The target is a SUKH-3 domain containing protein.

Target sequence: MTASSASYDRSSATRFPGPVDSALRTAGWEPGRWDIKQAEYWADALRDHTTPAGHRHTVFPAAVEAWAEFGGLTLSAPGPGRQTAPTAVRVDPLTGLHLARTFADLGRALSTQLSPLGAGTDGASHLAIDLEGRVYLVDHTGDWYLGSGLDEALTLLLTGLQPARLTTG

Starting minibinder: RMKIYIKLKVGKDIEIIIRIRVADEGGWAYVRASKGERSARKIFAIKPGTTIEELLKEIEEVAKELIEKVQ

Structure prediction before any mutation:
Amino acid sequence: MTASSASYDRSSATRFPGPVDSALRTAGWEPGRWDIKQAEYWADALRDHTTPAGHRHTVFPAAVEAWAEFGGLTLSAPGPGRQTAPTAVRVDPLTGLHLARTFADLGRALSTQLSPLGAGTDGASHLAIDLEGRVYLVDHTGDWYLGSGLDEALTLLLTGLQPARLTTG
Amino acid sequence: RMKIYIKLKVGKDIEIIIRIRVADEGGWAYVRASKGERSARKIFAIKPGTTIEELLKEIEEVAKELIEKVQ
Repeated sequence: MTASSASYDRSSATRFPGPVDSALRTAGWEPGRWDIKQAEYWADALRDHTTPAGHRHTVFPAAVEAWAEFGGLTLSAPGPGRQTAPTAVRVDPLTGLHLARTFADLGRALSTQLSPLGAGTDGASHLAIDLEGRVYLVDHTGDWYLGSGLDEALTLLLTGLQPARLTTG
Repeated sequence: RMKIYIKLKVGKDIEIIIRIRVADEGGWAYVRASKGERSARKIFAIKPGTTIEELLKEIEEVAKELIEKVQ
């Protein structure tokens, strides 16, 4: 009689792949990280900003959650990337303060609302999060979908996976 | 624009923290329950026009849920 050793504890309950988890911890993240006061300051700053054309940022729970957990961190890829060369990203909604119109226009095209999330450290790309926690990247080549939540998006960015280009319409 | 902070003790060892931010365009509420090293939290939106009674009811429901998670 051969005993089966197939284990149900083949848990991928690990929130991030090992290299991504290590990169996050190196940047200062840890499980349970939560700075609600910092997130509130960012919410106030976004709500108080109006572009010259009168566009205003929106703020909602999914954005506040992302800011409270990951805000203020600069995240660097642990390696060269699988499909694309990864770019370091900073989670800081103020990096997109000037983009209220851009995010309003994209949100309208996607039938959602977007809040700023951060930017690539090279200044070429900006991250946004929507009402349902989906994450997007905007650069001068297009608008891109990074994942259904910040965990998926951070994993994609830090491992250099190719994001899906958005076609709005 | 209104900011409210409430800290409560439930029984002998559970702490509830509530933070509320309300503006004309809506707001959010943050609720955290903790018991020793265990904690749980939730943020939810406050729609424009929500009454105080409606808000308190939702906060109570969320707090009960979070207390269950930390017990």

All structures here were predicted, and every change in binding was computed from those predicted interfaces rather than measured.

## Mutant 1

The edit was glutamate 25 to tyrosine, in a binder loop where the glutamate lay against the target's Arg47 and formed a salt bridge with it. The modelled interaction got weaker, so the starting design remained the parent sequence. Tyr25 still touched Arg47, but the salt bridge was gone and the binder sat differently. A neutral ring probably could not make up for the lost charge pairing.

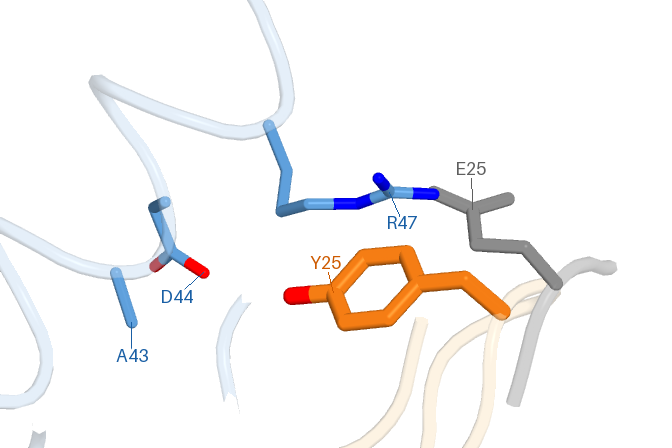
Glutamate 25 to tyrosine near the target's Ala43, Asp44 and Arg47, with the old side chain gray, the new one orange and target residues blue. These views use one predicted model apiece and draw its polar contacts as dashes; the text follows the consensus of the predictions, so the two can differ.

## Mutant 2

On the binder's second strand, arginine 19 to lysine replaced a residue that rested against the target's Ile36 and paired with its Glu40. Predicted binding was much weaker, and the edit was dropped. The model could no longer place the binder reliably. Lysine keeps the charge, so arginine's longer reach and flat guanidinium group, which offers several hydrogen bonds, may have mattered.

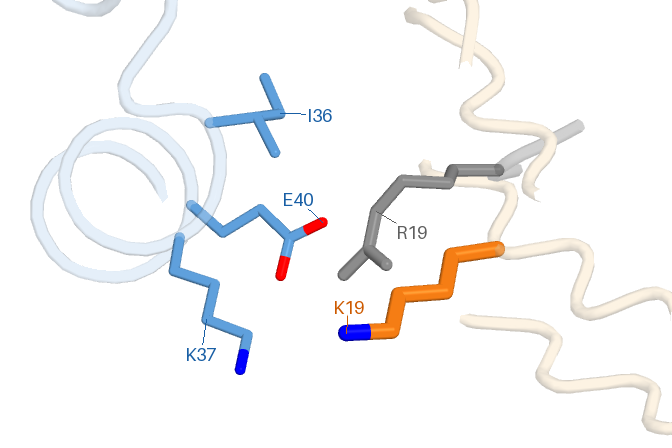
Arginine 19 to lysine beside the target's Ile36, Lys37 and Glu40.

## Mutant 3

Arginine 1 to lysine altered the start of the first strand. The arginine had formed salt bridges with the target's Asp44 and Asp48, while lying near the like-charged Arg56. This mutant was a poorer predicted binder and was set aside. The binder moved, and Lys1 paired only with Asp48, perhaps because a single amino group spans two carboxylates less easily.

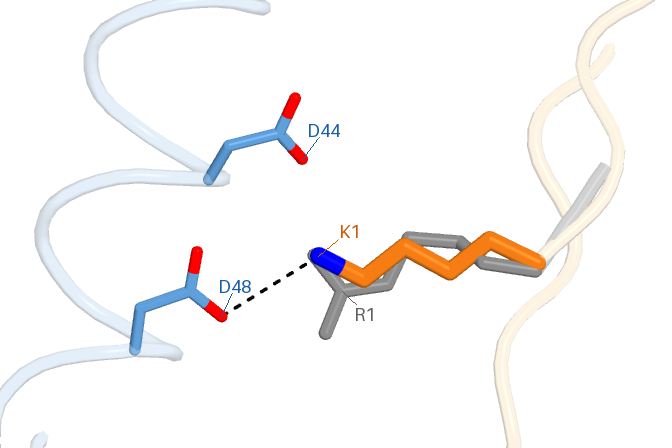
Arginine 1 to lysine near the target's Asp44 and Asp48, with the old binder overlaid on the new pose.

## Mutant 4

Arginine 32 to glutamate reversed a charge on the third strand, at a position with no consistent contact with the target. The modelled interaction got much stronger, and this mutant became the parent sequence.

Glu32 made no lasting contact either. The binder settled into a different position, which brought its Arg19 near the target's Lys37, hardly a favorable pairing. The contacts do not explain the gain, though an indirect effect of the changed charge is possible.

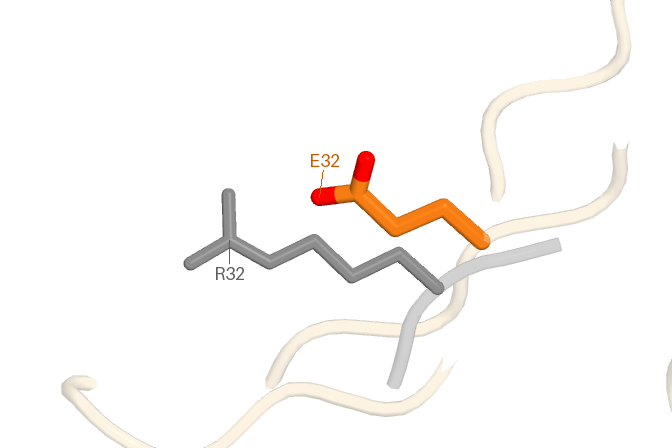
Arginine 32 to glutamate, with no target residue close enough to be drawn.

## Mutant 5

Two binder edits came together: lysine 3 to alanine and arginine 19 to isoleucine. Lys3 only grazed the target's Asp44, while Arg19 touched Ile36, sat near Lys37 and formed a salt bridge with Glu40. The pair was predicted to weaken binding greatly and was discarded.

Ala3 made no regular contact, and Ile19 kept only the one with Ile36. The binder shifted: its Tyr5 gained packing and a hydrogen bond with Glu40, but Glu25 lost its packing against Arg47 and Trp28 left Ala43. Losing Arg19 is a plausible cause, given mutant 2, but the two edits were not separated.

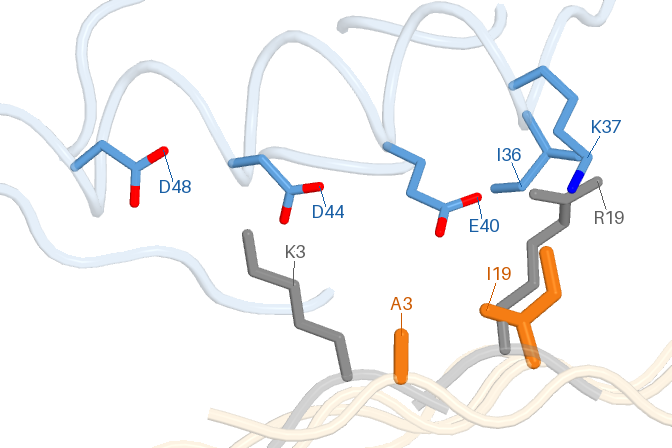
Arginine 19 to isoleucine and lysine 3 to alanine, with the target's Ile36, Lys37, Glu40, Asp44 and Asp48.

## Mutant 6

This mutant combined arginine 1 to serine with tyrosine 30 to isoleucine. In the parent sequence, Arg1 paired with the target's Asp48 and hydrogen-bonded to the backbone of Arg47, close to the positive charges of Arg47 and Arg56. Tyr30, on the third strand, lay against Trp34 and Ile36 and hydrogen-bonded to Trp34. The mutant was far inferior by the score, and neither edit was kept.

Ser1 had no stable partner, and Ile30 touched only Ile36. As the binder moved, its Arg21 and Trp28 lost their packing against Glu40, and Trp28 met Arg47. Either edit could have been costly, since both removed polar contacts.

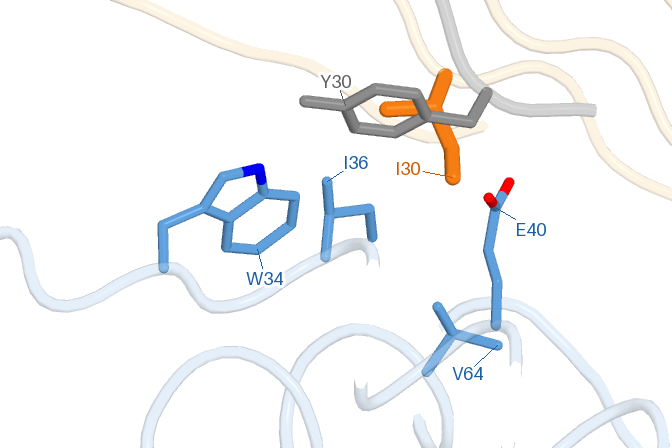
Tyrosine 30 to isoleucine with the target's Trp34, Ile36, Glu40 and Val64.

## Mutant 7

The edits were isoleucine 6 to methionine, on the binder's first strand, and glutamate 61 to lysine, in its helix. Neither original residue had a consistent contact with the target. Predicted binding was stronger, so both joined Glu32 in the new parent sequence. Met6 and Lys61 also stayed out of the interface. The contacts offer no explanation, and neither edit can be credited alone.

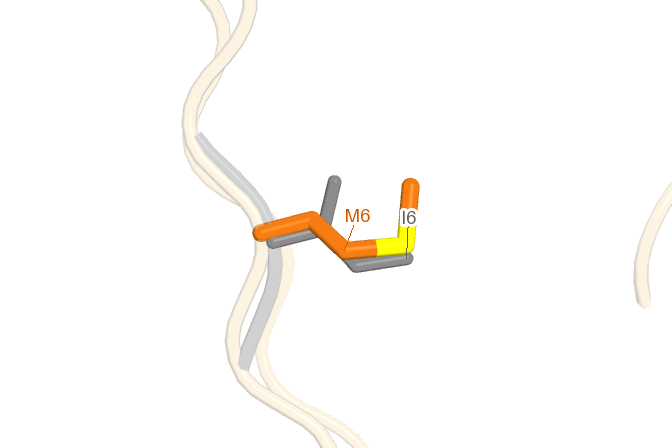
Isoleucine 6 to methionine, with no target residue near enough to show.

## Mutant 8

Tyrosine 30 to phenylalanine removed the hydroxyl from the binder ring that touched the target's Trp34 and Ile36 and hydrogen-bonded to Trp34. The result was a much poorer predicted binder, and the parent sequence stood.

Phe30 still touched both residues, but the hydrogen bond was gone. The binder's Arg21 also lost its packing against Asp44, and Trp28 lost Pro61. A hydroxyl held in just that spot probably helped seat the surrounding interface.

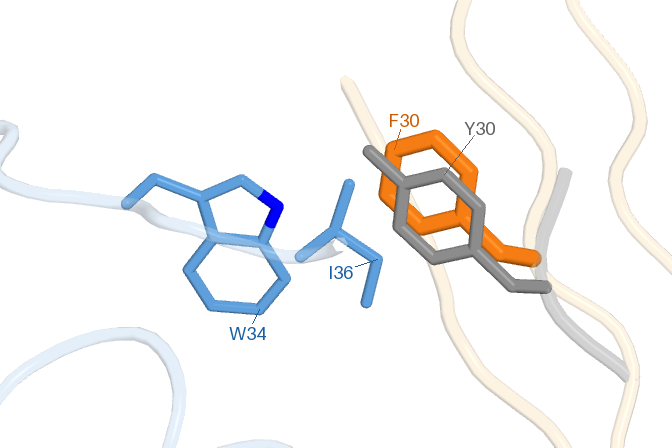
Tyrosine 30 to phenylalanine beside the target's Trp34 and Ile36.

## Mutant 9

Glutamate 25 to phenylalanine was paired with alanine 45 to tyrosine. Glu25 had made the salt bridge to the target's Arg47, and Ala45, on the fourth strand, had rested against the target's Pro61. Predicted binding fell sharply, and both edits were dropped. No trustworthy binding arrangement emerged. The loop lost its negative charge, as in mutant 1, and tyrosine may have crowded Pro61, but their separate costs are unknown.

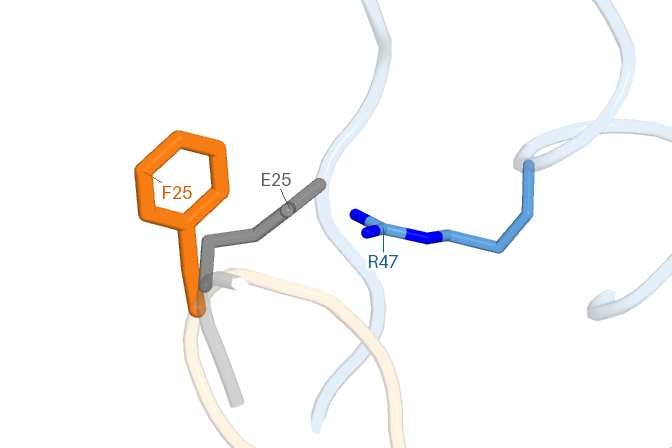
Glutamate 25 to phenylalanine near the target's Arg47.

## Mutant 10

Here the edits were tryptophan 28 to valine and isoleucine 43 to tyrosine. Trp28, on the third strand, spread across the target's Glu40, Ala43, Val59, Pro61 and Val64. Ile43, on the fourth, touched Trp34, Pro61, Val64 and Glu65. The modelled interaction got far weaker, leaving the parent sequence unchanged.

The binder's placement became uncertain. Shrinking one side chain and enlarging the other may have spoiled the fit over this largely hydrophobic patch.

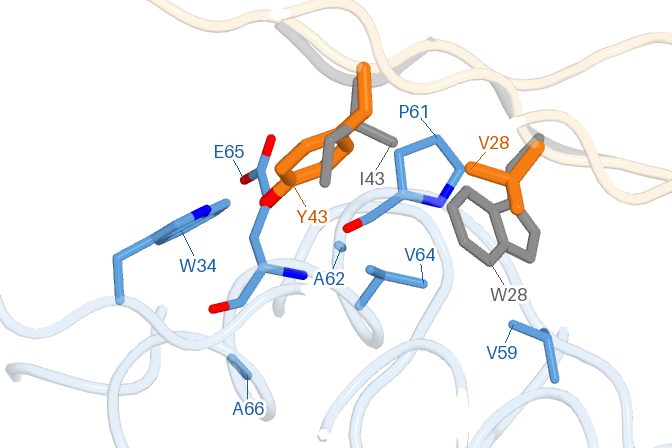
Isoleucine 43 to tyrosine and tryptophan 28 to valine, overlaid on the earlier design's pose, with the target's Trp34, Val59, Pro61, Ala62, Val64, Glu65 and Ala66.

## Mutant 11

Tyrosine 30 to histidine put a different ring at the binder position that lay against the target's Trp34 and Ile36 and hydrogen-bonded to Trp34. It was predicted to weaken binding substantially and was not kept.

His30 retained both contacts and a hydrogen bond to Trp34, so the contacts alone do not account for the loss. Taken with mutant 8, this suggests that the site favors tyrosine's particular combination of ring size and hydroxyl position.

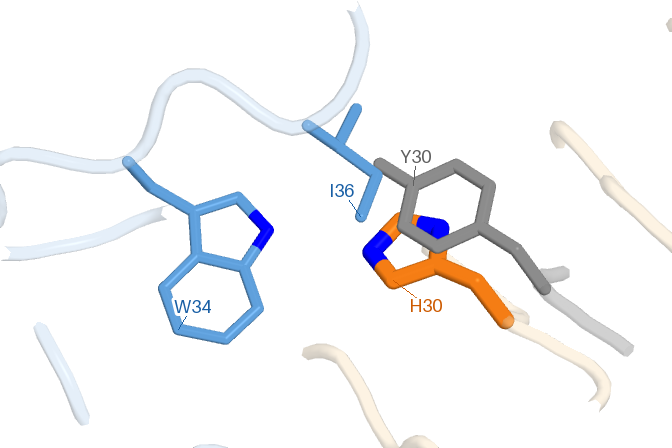
Tyrosine 30 to histidine next to the target's Trp34 and Ile36.

## Mutant 12

Lysine 3 to serine came with tryptophan 28 to tyrosine. Lys3 had just brushed the target's Asp44, whereas Trp28 covered Glu40, Ala43, Val59, Pro61 and Val64. This mutant was inferior by the score and was set aside.

Ser3 had no regular contact. Tyr28 kept Ala43, Val59 and Val64 but lost Glu40 and Pro61, and the binder's Glu25 let go of Arg47 entirely. The smaller ring likely covered the patch less well, although the edit at position 3 may have contributed.

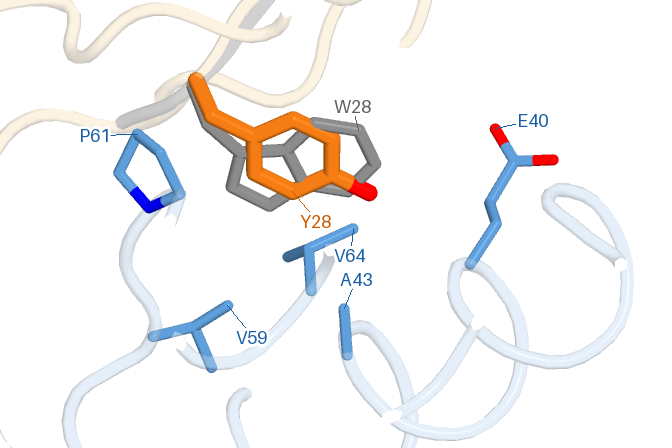
Tryptophan 28 to tyrosine with the target's Glu40, Ala43, Val59, Pro61 and Val64.

## Mutant 13

Tryptophan 28 to tyrosine was next combined with arginine 41 to phenylalanine. Trp28 had covered the patch around the target's Val59 and Val64, and Arg41, on the fourth strand, had leaned against Trp34. Predicted binding was far weaker, so neither edit went forward.

The model found no dependable position for the binder. The loss exceeded that of mutant 12, hinting that Arg41 mattered, possibly because its charge sat favorably against the indole ring. It was never changed alone.

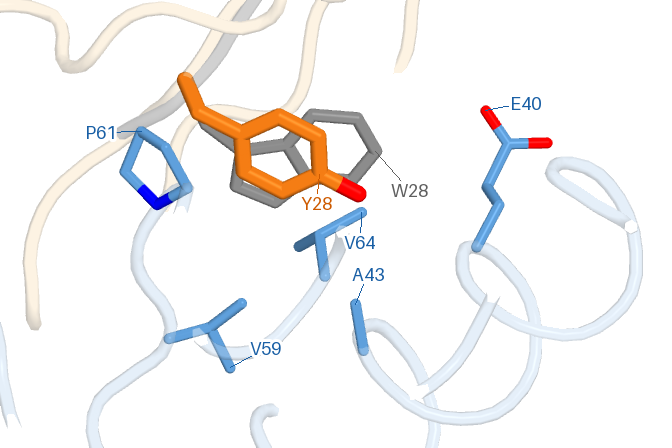
Tryptophan 28 to tyrosine, overlaid on the earlier design's pose, with the target's Glu40, Ala43, Val59, Pro61 and Val64.

## Mutant 14

The edits were tyrosine 30 to isoleucine and isoleucine 43 to phenylalanine. Tyr30 had touched the target's Ile36 and Trp34, hydrogen-bonding to the latter, and Ile43 had contacted Trp34, Pro61, Val64 and Glu65. This was a far poorer predicted binder and was discarded.

Phe43 kept the same partners, but Ile30 lost Trp34. The binder repositioned, with Trp28 trading Glu40 for Arg47, Gly26 gaining a backbone hydrogen bond to Arg47, and Arg21 losing its packing against Asp44. Removing Tyr30 could explain much of the decline, so phenylalanine's own effect is unclear.

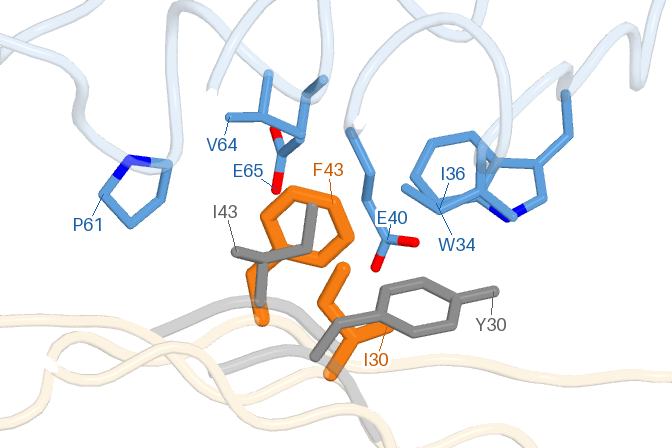
Isoleucine 43 to phenylalanine and tyrosine 30 to isoleucine, with the target's Trp34, Ile36, Glu40, Pro61, Val64 and Glu65.

## Mutant 15

Isoleucine 43 to tyrosine was made alone, at the binder position nestled among the target's Trp34, Pro61, Val64 and Glu65. The modelled interaction got much weaker, and the parent sequence stayed. As in mutant 10, the binder could not be placed with confidence, and this edit evidently sufficed for that. Phenylalanine had kept these contacts in mutant 14, so tyrosine's extra length or polar tip may have been the difficulty.

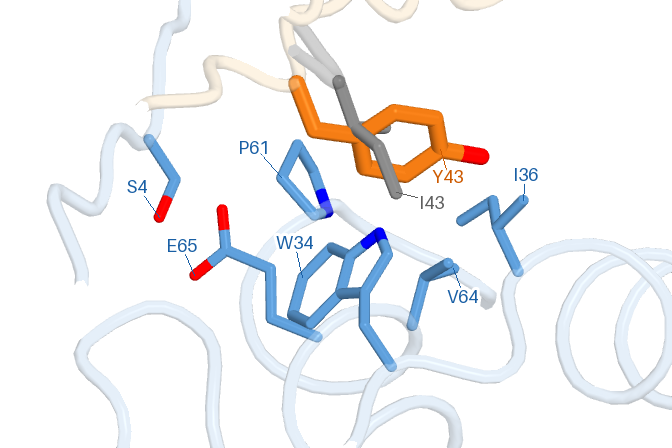
Isoleucine 43 to tyrosine with the target's Ser4, Trp34, Ile36, Pro61, Val64 and Glu65.

## Mutant 16

Phenylalanine 44 to tyrosine added a hydroxyl to a fourth-strand residue that only skimmed the target's Pro61. Predicted binding was essentially unchanged, and the parent sequence was retained. Tyr44 made the same marginal contact, while the binder's Glu25 lost its packing against Arg47. The hydroxyl probably had little to engage at this edge of the interface.

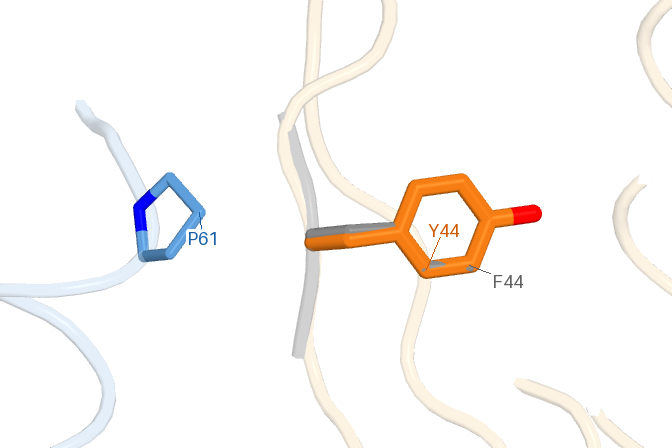
Phenylalanine 44 to tyrosine near the target's Pro61.

## What the predictions favor

The best design was mutant 7, a far better predicted binder than the start, with a confidently modelled interface. It carried arginine 32 to glutamate, isoleucine 6 to methionine and glutamate 61 to lysine.

Final sequence: RMKIYMKLKVGKDIEIIIRIRVADEGGWAYVEASKGERSARKIFAIKPGTTIEELLKEIEKVAKELIEKVQ

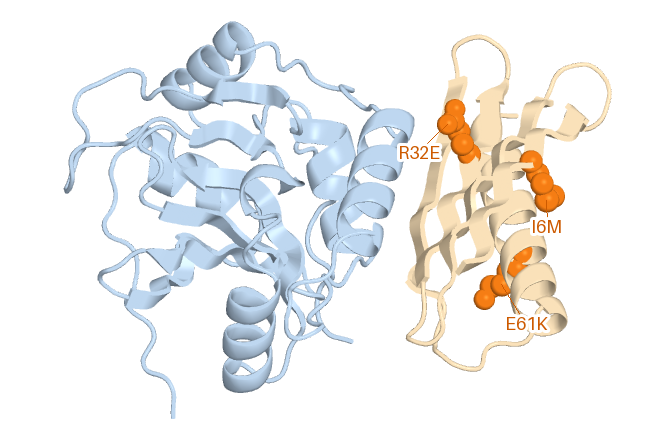
The final complex, with the target pale blue, the binder pale orange and the side chains that differ from the start as orange spheres.

The predictions favor a strand surface that fits the target's hydrophobic patch closely. Binder position 28 carried a broad tryptophan over Ala43, Val59, Pro61 and Val64, though it was only ever changed alongside another edit. Position 43 suited a compact, nonpolar isoleucine, with a small Ala45 nearby against Pro61. Position 30 favored tyrosine specifically, covering Trp34 and Ile36 and hydrogen-bonding to Trp34, which the binder's Arg41 also touched.

Around that patch, the predictions favor complementary charges: arginine at binder position 19 for the target's Glu40, and glutamate at 25 for Arg47. The binder's Arg21, never edited, paired with both Glu40 and Asp44. Arg1 outscored lysine early on but was not among the final design's firm contacts.

The changes to avoid, by these predictions, are lysine at binder position 19, aromatic rings in place of Glu25, tyrosine at 43, and even close substitutes for Tyr30. The gains all came from positions outside the direct interface, so such positions are worth exploring while the contacting side chains are preserved.